Interviewer: The target is a PqqD family protein from an unclassified Sphingomonas: METRQVIFRKNIGQFLETEIDGEAVLMKVETGRFNALKETGMAIWQAIDGHRDPAAIAASLAERYDIAPDICAADIDAFLRELEQAGFVVAA

The starting antibody Fv, numbered sequentially along each chain: VH: QVQLQESGPGLVKPSQTLSLTCTVSGYSITDFSYWNWIRQHPGKGLEWIGYINFRGRTRYNPSLKSRVTISRDTSKNQFSLKLSSVTAADTAVYYCARKRQALDYWGQGTLVTVSS VL: DVVMTQSPLSLPVTLGQPASISCRSSQSDLSFGFSIIVEWFQQRPGQSPRLLIYGTSNRASGVPDRFSGSGSGTDFTLKISRVEAEDVGVYYCYQQTDDTATFGQGTKLEIK

Computed backbone of the complex, before any changes:
Amino acid sequence: METRQVIFRKNIGQFLETEIDGEAVLMKVETGRFNALKETGMAIWQAIDGHRDPAAIAASLAERYDIAPDICAADIDAFLRELEQAGFVVAA
Amino acid sequence: QVQLQESGPGLVKPSQTLSLTCTVSGYSITDFSYWNWIRQHPGKGLEWIGYINFRGRTRYNPSLKSRVTISRDTSKNQFSLKLSSVTAADTAVYYCARKRQALDYWGQGTLVTVSS
Amino acid sequence: DVVMTQSPLSLPVTLGQPASISCRSSQSDLSFGFSIIVEWFQQRPGQSPRLLIYGTSNRASGVPDRFSGSGSGTDFTLKISRVEAEDVGVYYCYQQTDDTATFGQGTKLEIK
Repeated sequence: METRQVIFRKNIGQFLETEIDGEAVLMKVETGRFNALKETGMAIWQAIDGHRDPAAIAASLAERYDIAPDICAADIDAFLRELEQAGFVVAA
Repeated sequence: QVQLQESGPGLVKPSQTLSLTCTVSGYSITDFSYWNWIRQHPGKGLEWIGYINFRGRTRYNPSLKSRVTISRDTSKNQFSLKLSSVTAADTAVYYCARKRQALDYWGQGTLVTVSS
Repeated sequence: DVVMTQSPLSLPVTLGQPASISCRSSQSDLSFGFSIIVEWFQQRPGQSPRLLIYGTSNRASGVPDRFSGSGSGTDFTLKISRVEAEDVGVYYCYQQTDDTATFGQGTKLEIK
């Protein structure tokens, strides 16, 4: 099975990013659906800069935290694909 | 203050098209919002029908999709529901509602009875 | 696709006592990075639904602080700390997905 390492960028203009009760929320403009980010999702979302593949995001997160997060490249790739399907990111 | 009010015939014959209009005051339907239709069968719970959003895009409940059309008239600040080929199973109170973060404003509801 | 299942469907409560209503989403593909969020509505006899809670835990404007919402994963709860006579009605949870929006079956709260 081939694993494709895709670099994603945020799909600016197709979503709103806001905060409810201190938690970040992405709203899909097409549907008005609010998507609340877990701590793990926020960490990944903040690491998306248009230049990092899943392995680079994992490395960035491991470097930033005193306690190694239980976030592997496979989890990151799965979430990035979910973000792509929802329209929040696109291939760079 | 935002207000929504449903209007339309209260009695529709089987096989005909149910047609309702929601008149919105205090907020433009072309400003950021999602304009919903929701119904409630007698003695039952709430069922989402669909919406038209501030850009005119629609989304429908898959179980009703083949029979539903939601449209708008921006000059009258109204949006409308058409449900084709009705049967007695479509008898319900029909609500219009606005969604921004949540379904925060609802109309009073209008009963539509489908009967011969 | 998504079904919101409420429990109980009928809730007789003594005036002044707490009440708790559960709602479970059937959504099976839990996101690594997103939480499911729900809204709660109150429908008093003869009235339109009224928004109580949005974003799982935030009270809407004008809602008394005896109402609170919580939950995570697929399990959500509406609590009333002390039931008052005006709280009689049917309560609904609600989830929007990309394709549809779904209400729970409703929980009828009555004073016994």

Designer: Structures and outcomes are computed, not measured, with binding changes reflecting how a prediction model rates each variant's interface.

Interviewer: The first step is VL F34->M. What does it replace?

Designer: A ring nestled among target L26, N35, L37, F79, E82, L83 and F88. Predicted affinity is essentially unchanged, so the swap is dropped. Methionine keeps only N35, L37 and E82, but new packing by nearby VL residues may compensate.

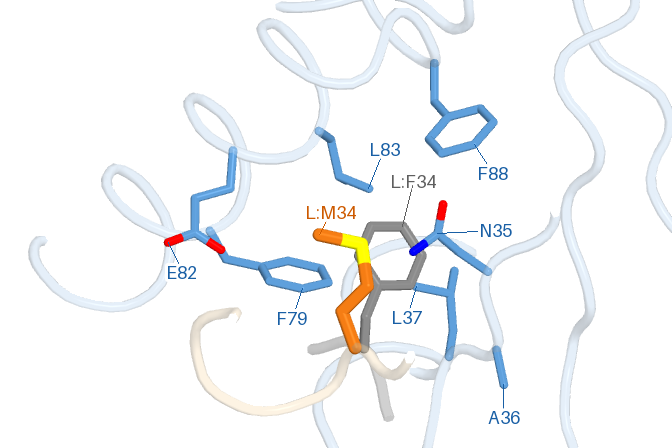
VL F34->M near target L37, F79 and E82, with the old side chain gray, the new orange and the target blue. The close-ups each come from a single predicted structure, whose polar contacts are dashed; the text goes by what most predictions agree on, which may be fewer bonds.

Interviewer: And VL Q96->G?

Designer: Glutamine hydrogen-bonds to target T31's backbone and to R33, which it also rests against. The variant scores below the running best, with no reliable placement. Removing the side chain probably costs both polar contact and packing.

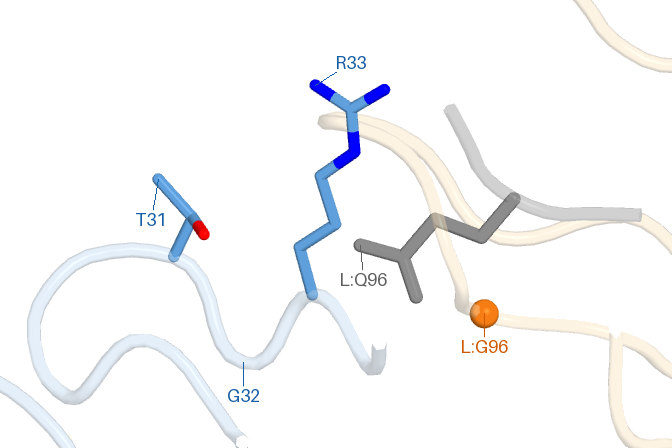
VL Q96->G beside target T31 and R33.

Interviewer: What about VH N53->S, VL S35->D and VL D98->I together?

Designer: N53 and S35 hydrogen-bond to the backbone of target E30 and A36 respectively, and D98 forms a salt bridge with target R33. Predicted affinity decreases and the binding mode becomes uncertain. No single swap can be blamed.

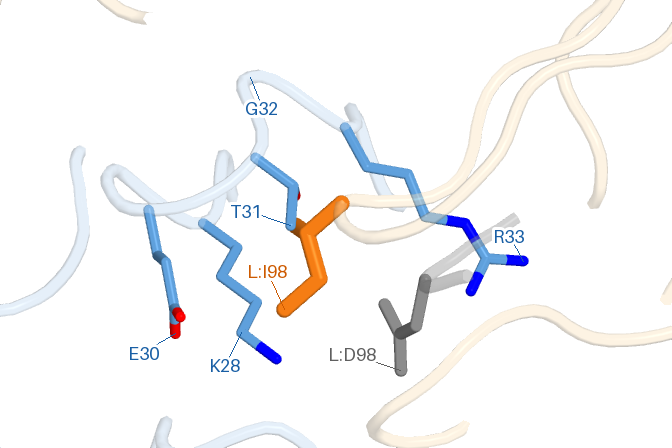
VL D98->I, overlaid on the earlier pose, near target K28 and R33.

Interviewer: Then VL D98->Y alone?

Designer: This replaces the same partner of target R33, and it scores below the running best. There is no dependable pose, but the lost negative charge is a likely cause.

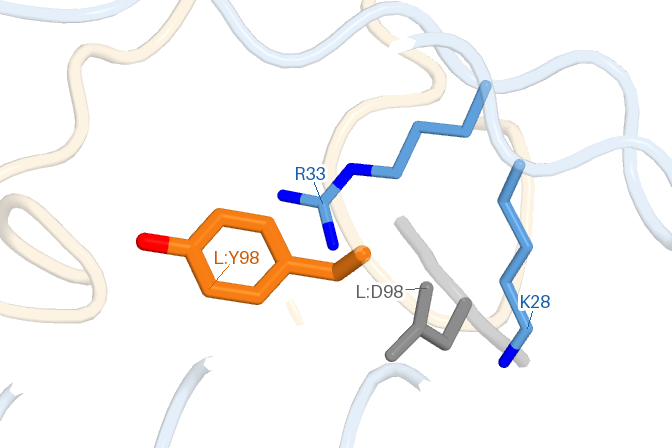
VL D98->Y, overlaid on the earlier pose, near target K28 and R33.

Interviewer: How does VH F32->Y fare?

Designer: The phenylalanine lies against target L16 and M27. Predicted affinity decreases, leaving the pose unresolved. An added hydroxyl may suit that greasy patch poorly.

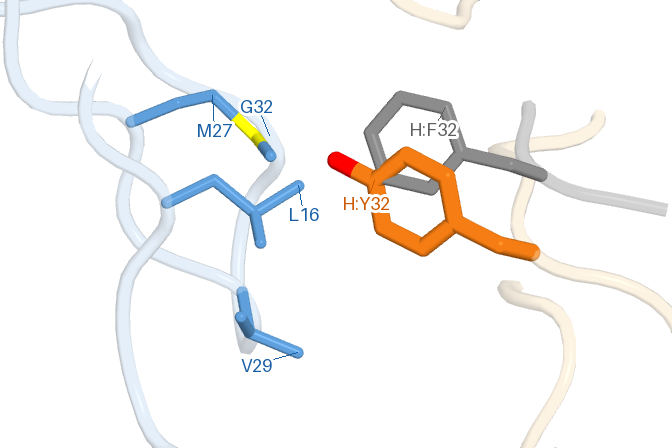
VH F32->Y beside target L16 and M27.

Interviewer: And VL S31->Y?

Designer: Serine hydrogen-bonds to target E82 and, through its backbone, to K38. Tyrosine scores below the running best and gives no trustworthy complex. Its ring may be too bulky beside the target helix.

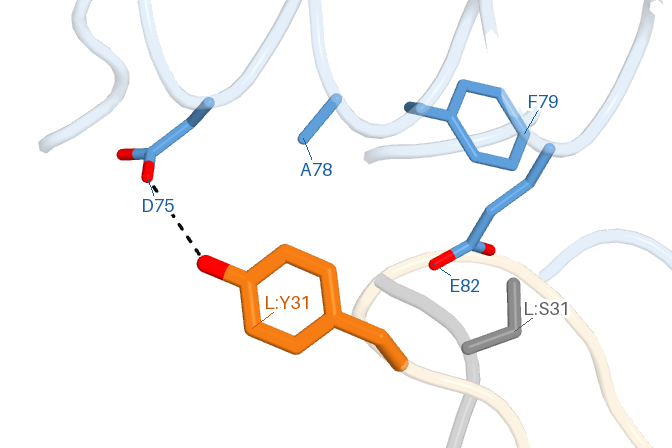
VL S31->Y near target D75, F79 and E82.

Interviewer: What happens with VH K99->R?

Designer: This CDR-H3 lysine only grazes target G32. Predicted affinity increases, and the variant becomes the running best. Arginine also just grazes G32, while VL Q96 loses its backbone bond to target R33, so the contacts don't explain the gain.

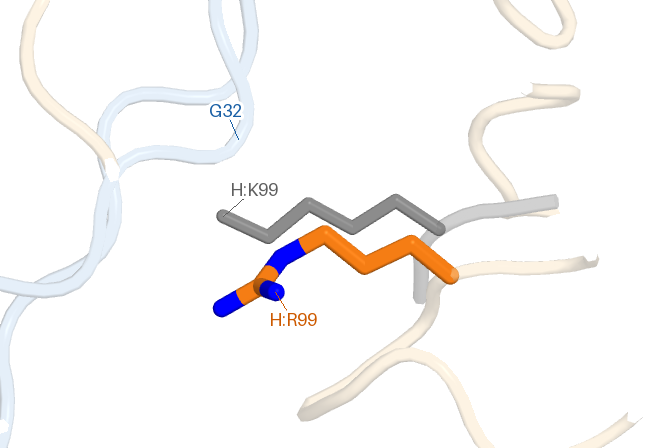
VH K99->R near target G32.

Interviewer: Next, VL G33->K?

Designer: The glycine makes a backbone-to-backbone hydrogen bond with target K38. Predicted affinity decreases sharply, with no settled pose. The loop, as it stands, may be unable to accommodate a long side chain.

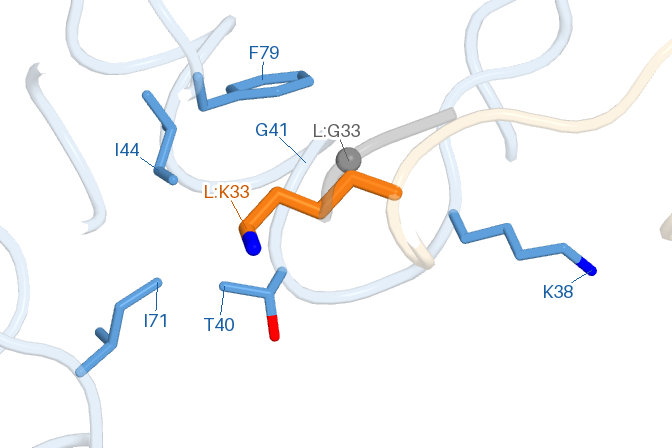
VL G33->K near target K38, I44 and F79.

Interviewer: And VL S31->D?

Designer: Serine still bonds to target K38 and E82. Aspartate scores far below the running best. Its placement is uncertain, but repulsion from E82 is plausible. Taken with tyrosine, this suggests a site for something small and neutral.

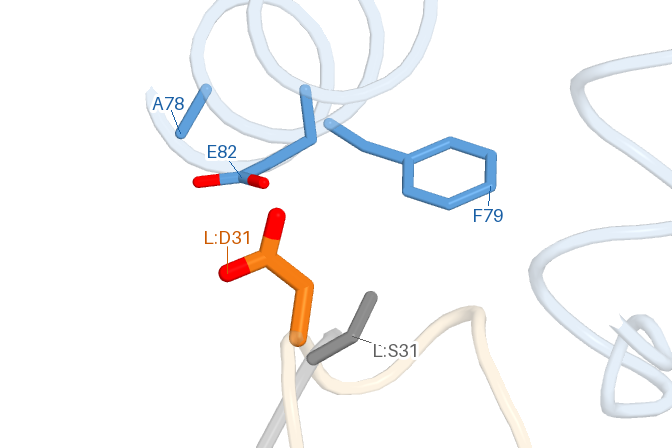
VL S31->D near target F79 and E82.

Interviewer: What does VH Y51->N do?

Designer: It replaces a tyrosine bonded to target T31's backbone, and predicted affinity decreases. Asparagine makes no lasting contact, probably because it is too short. Gains elsewhere, such as VH Y34 meeting target M27, don't make up the difference.

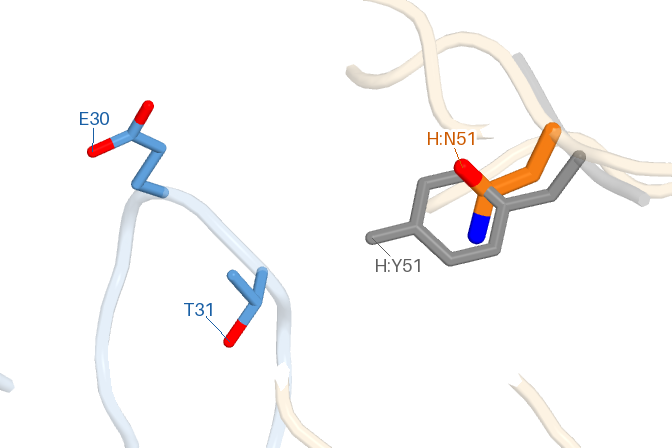
VH Y51->N near target E30 and T31.

Interviewer: How about VL F34->E?

Designer: The ring occupies the largely hydrophobic patch around target L37, F79 and L83. Glutamate scores far below the running best and yields no convincing pose. Burying a negative charge there, beside E82, is probably costly.

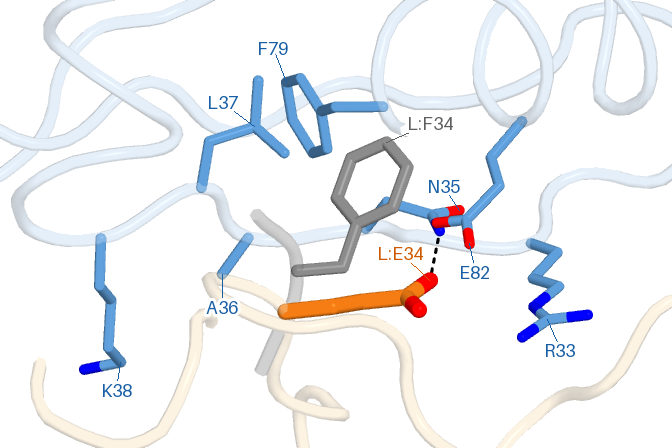
VL F34->E near target L37, F79 and E82.

Interviewer: And VL F34->M, now with VH R99 present?

Designer: The same ring leaves the same patch. This time predicted affinity increases, giving a new running best. Methionine again touches target N35, L37 and E82. VH R99 now meets target F34, and VL S35 gains a backbone bond to target N35, although VL backbone bonds to K38 and T40 are lost. The flexible side chain may let the antibody settle in a way that benefits arginine.

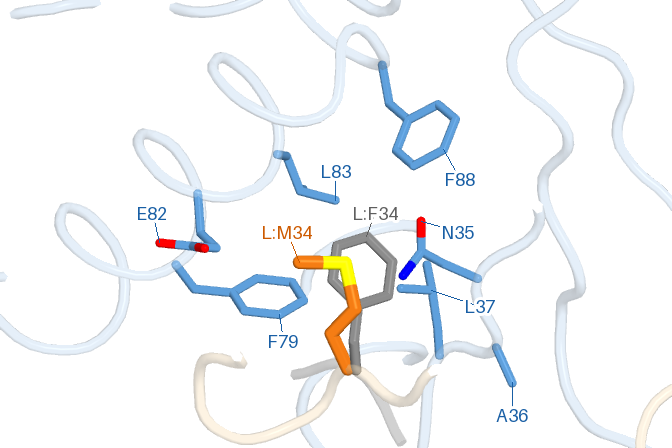
VL F34->M among target N35, L37, F79 and E82.

Interviewer: What of VH Y34->W, VL M34->F and VL D98->K together?

Designer: Y34 bonds to target V29's backbone and covers T31 and G32. M34 touches target N35, L37 and E82, while D98 now pairs with both K28 and R33 and bonds to T31. Predicted affinity decreases steeply, and no pose is credible. Lysine facing positive charges is a suspect, but the effects can't be separated.

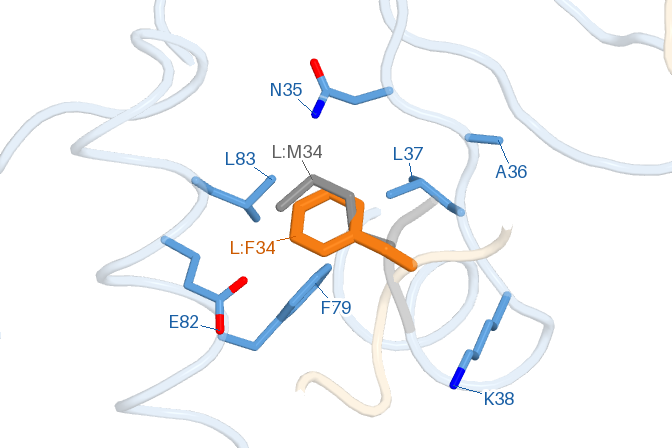
VL M34->F near target N35, L37 and E82.

Interviewer: And VL D29->E?

Designer: Aspartate only brushes target E82. The variant scores about level with the running best and is set aside. Glutamate finds no steady partner, so this position seems peripheral.

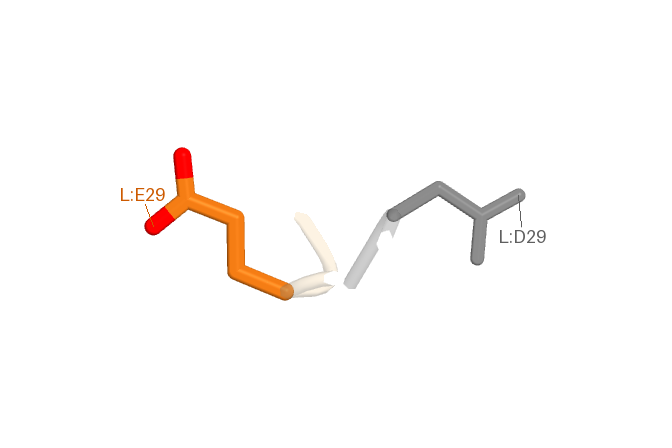
VL D29->E, with the old binder overlaid on the new pose and no target residue close enough to draw.

Interviewer: What about VL S31->T, I37->F and N58->R together?

Designer: S31 now leans on target E82, I37 on target V25, F34, N35 and A36, and N58 on target I20. The trio scores far below the running best. All keep their partners, and threonine adds hydrogen bonds to E82. VH R99 loses target F34, but the contacts hardly explain so large a drop or single out a swap.

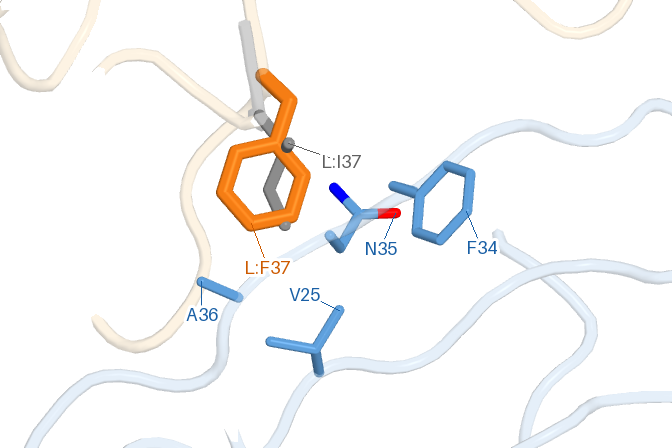
VL I37->F beside target V25, F34, N35 and A36.

Interviewer: And VL G33->K, with VL M34 next door?

Designer: Glycine still holds its backbone bond to target K38. Here predicted affinity increases, and lysine joins the running best. It keeps that bond and lays its chain against target G41, I44 and F79, though some other VL contacts fade. The earlier attempt differs only in having VL F34, so the slimmer methionine probably makes room.

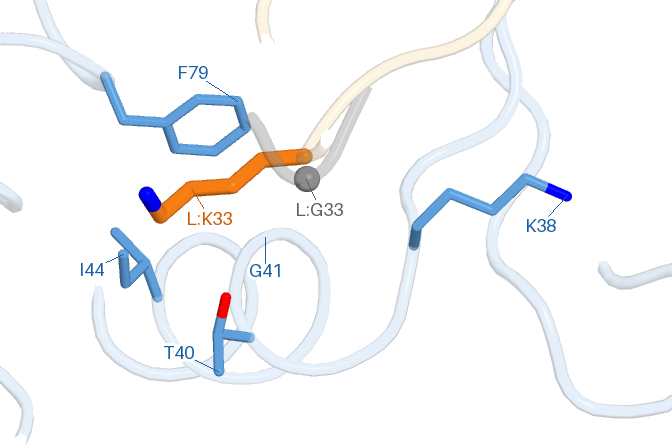
VL G33->K among target K38, G41, I44 and F79.

Interviewer: How do VH F32->L, VL D29->E and VL F32->P fare together?

Designer: VH F32 rests on target L16 and M27. VL D29 skims target E82, and VL F32 by now only skims K38 and T40. The combination scores above the running best and is kept. Leucine preserves the nonpolar contacts, glutamate has no stable partner, and proline grazes K38, while VL M34 loses touch with target F79 and L83. Proline might stiffen the loop, but the contacts don't explain the gain, and no swap earns individual credit.

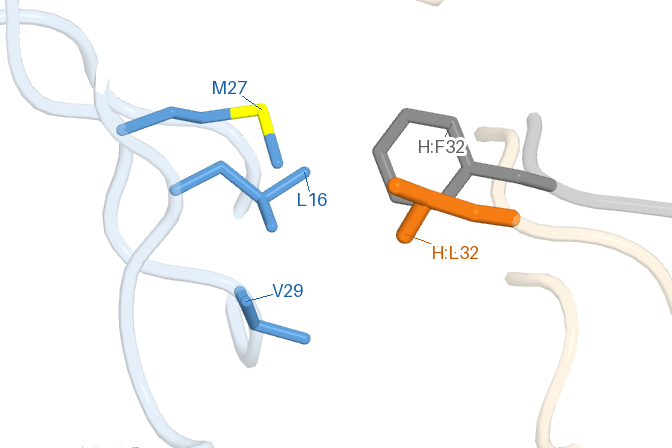
VH F32->L beside target L16, M27 and V29.

Interviewer: Which design is best overall?

Designer: That one. It carries VH F32->L and K99->R, with VL D29->E, F32->P, G33->K and F34->M. It scores far above the start, with a confidently predicted interface: VH: QVQLQESGPGLVKPSQTLSLTCTVSGYSITDLSYWNWIRQHPGKGLEWIGYINFRGRTRYNPSLKSRVTISRDTSKNQFSLKLSSVTAADTAVYYCARRRQALDYWGQGTLVTVSS VL: DVVMTQSPLSLPVTLGQPASISCRSSQSELSPKMSIIVEWFQQRPGQSPRLLIYGTSNRASGVPDRFSGSGSGTDFTLKISRVEAEDVGVYYCYQQTDDTATFGQGTKLEIK

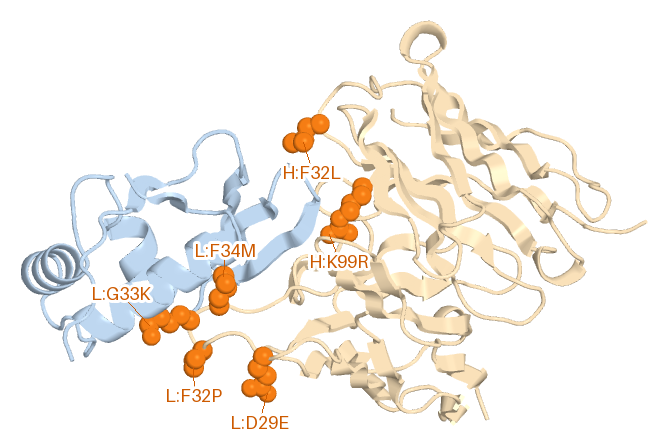
The final complex, with the target pale blue, the binder pale orange and changed side chains as orange spheres.

Interviewer: So what does this target want from a binder?

Designer: The predictions favor a CDR-L1 that pairs its backbone with target A36 and K38. They prefer a small, neutral VL S31 beside target E82 and a flexible, hydrophobic VL M34 against target L37. With that methionine present, VL K33 can reach target I44 and F79. VL D98 supplies negative charge for target K28 and R33.

On VH, they favor a nonpolar residue at 32 for target L16 and M27, arginine at 99 near target F34, and a tyrosine at 51 that reaches target T31's backbone. VH Y34 and N53 also bond to that target loop, and VH R57 and R59 pair with its E30, though none of these is varied alone.

They disfavor acids at VL 31 and 34, tyrosine at VL 31, VL 98 or VH 32, and shortening VH Y51 or VL Q96. Context matters too: VL M34 helps only once VH R99 is present, and VL K33 only once VL M34 is, so a rejected swap can merit another try after the design changes.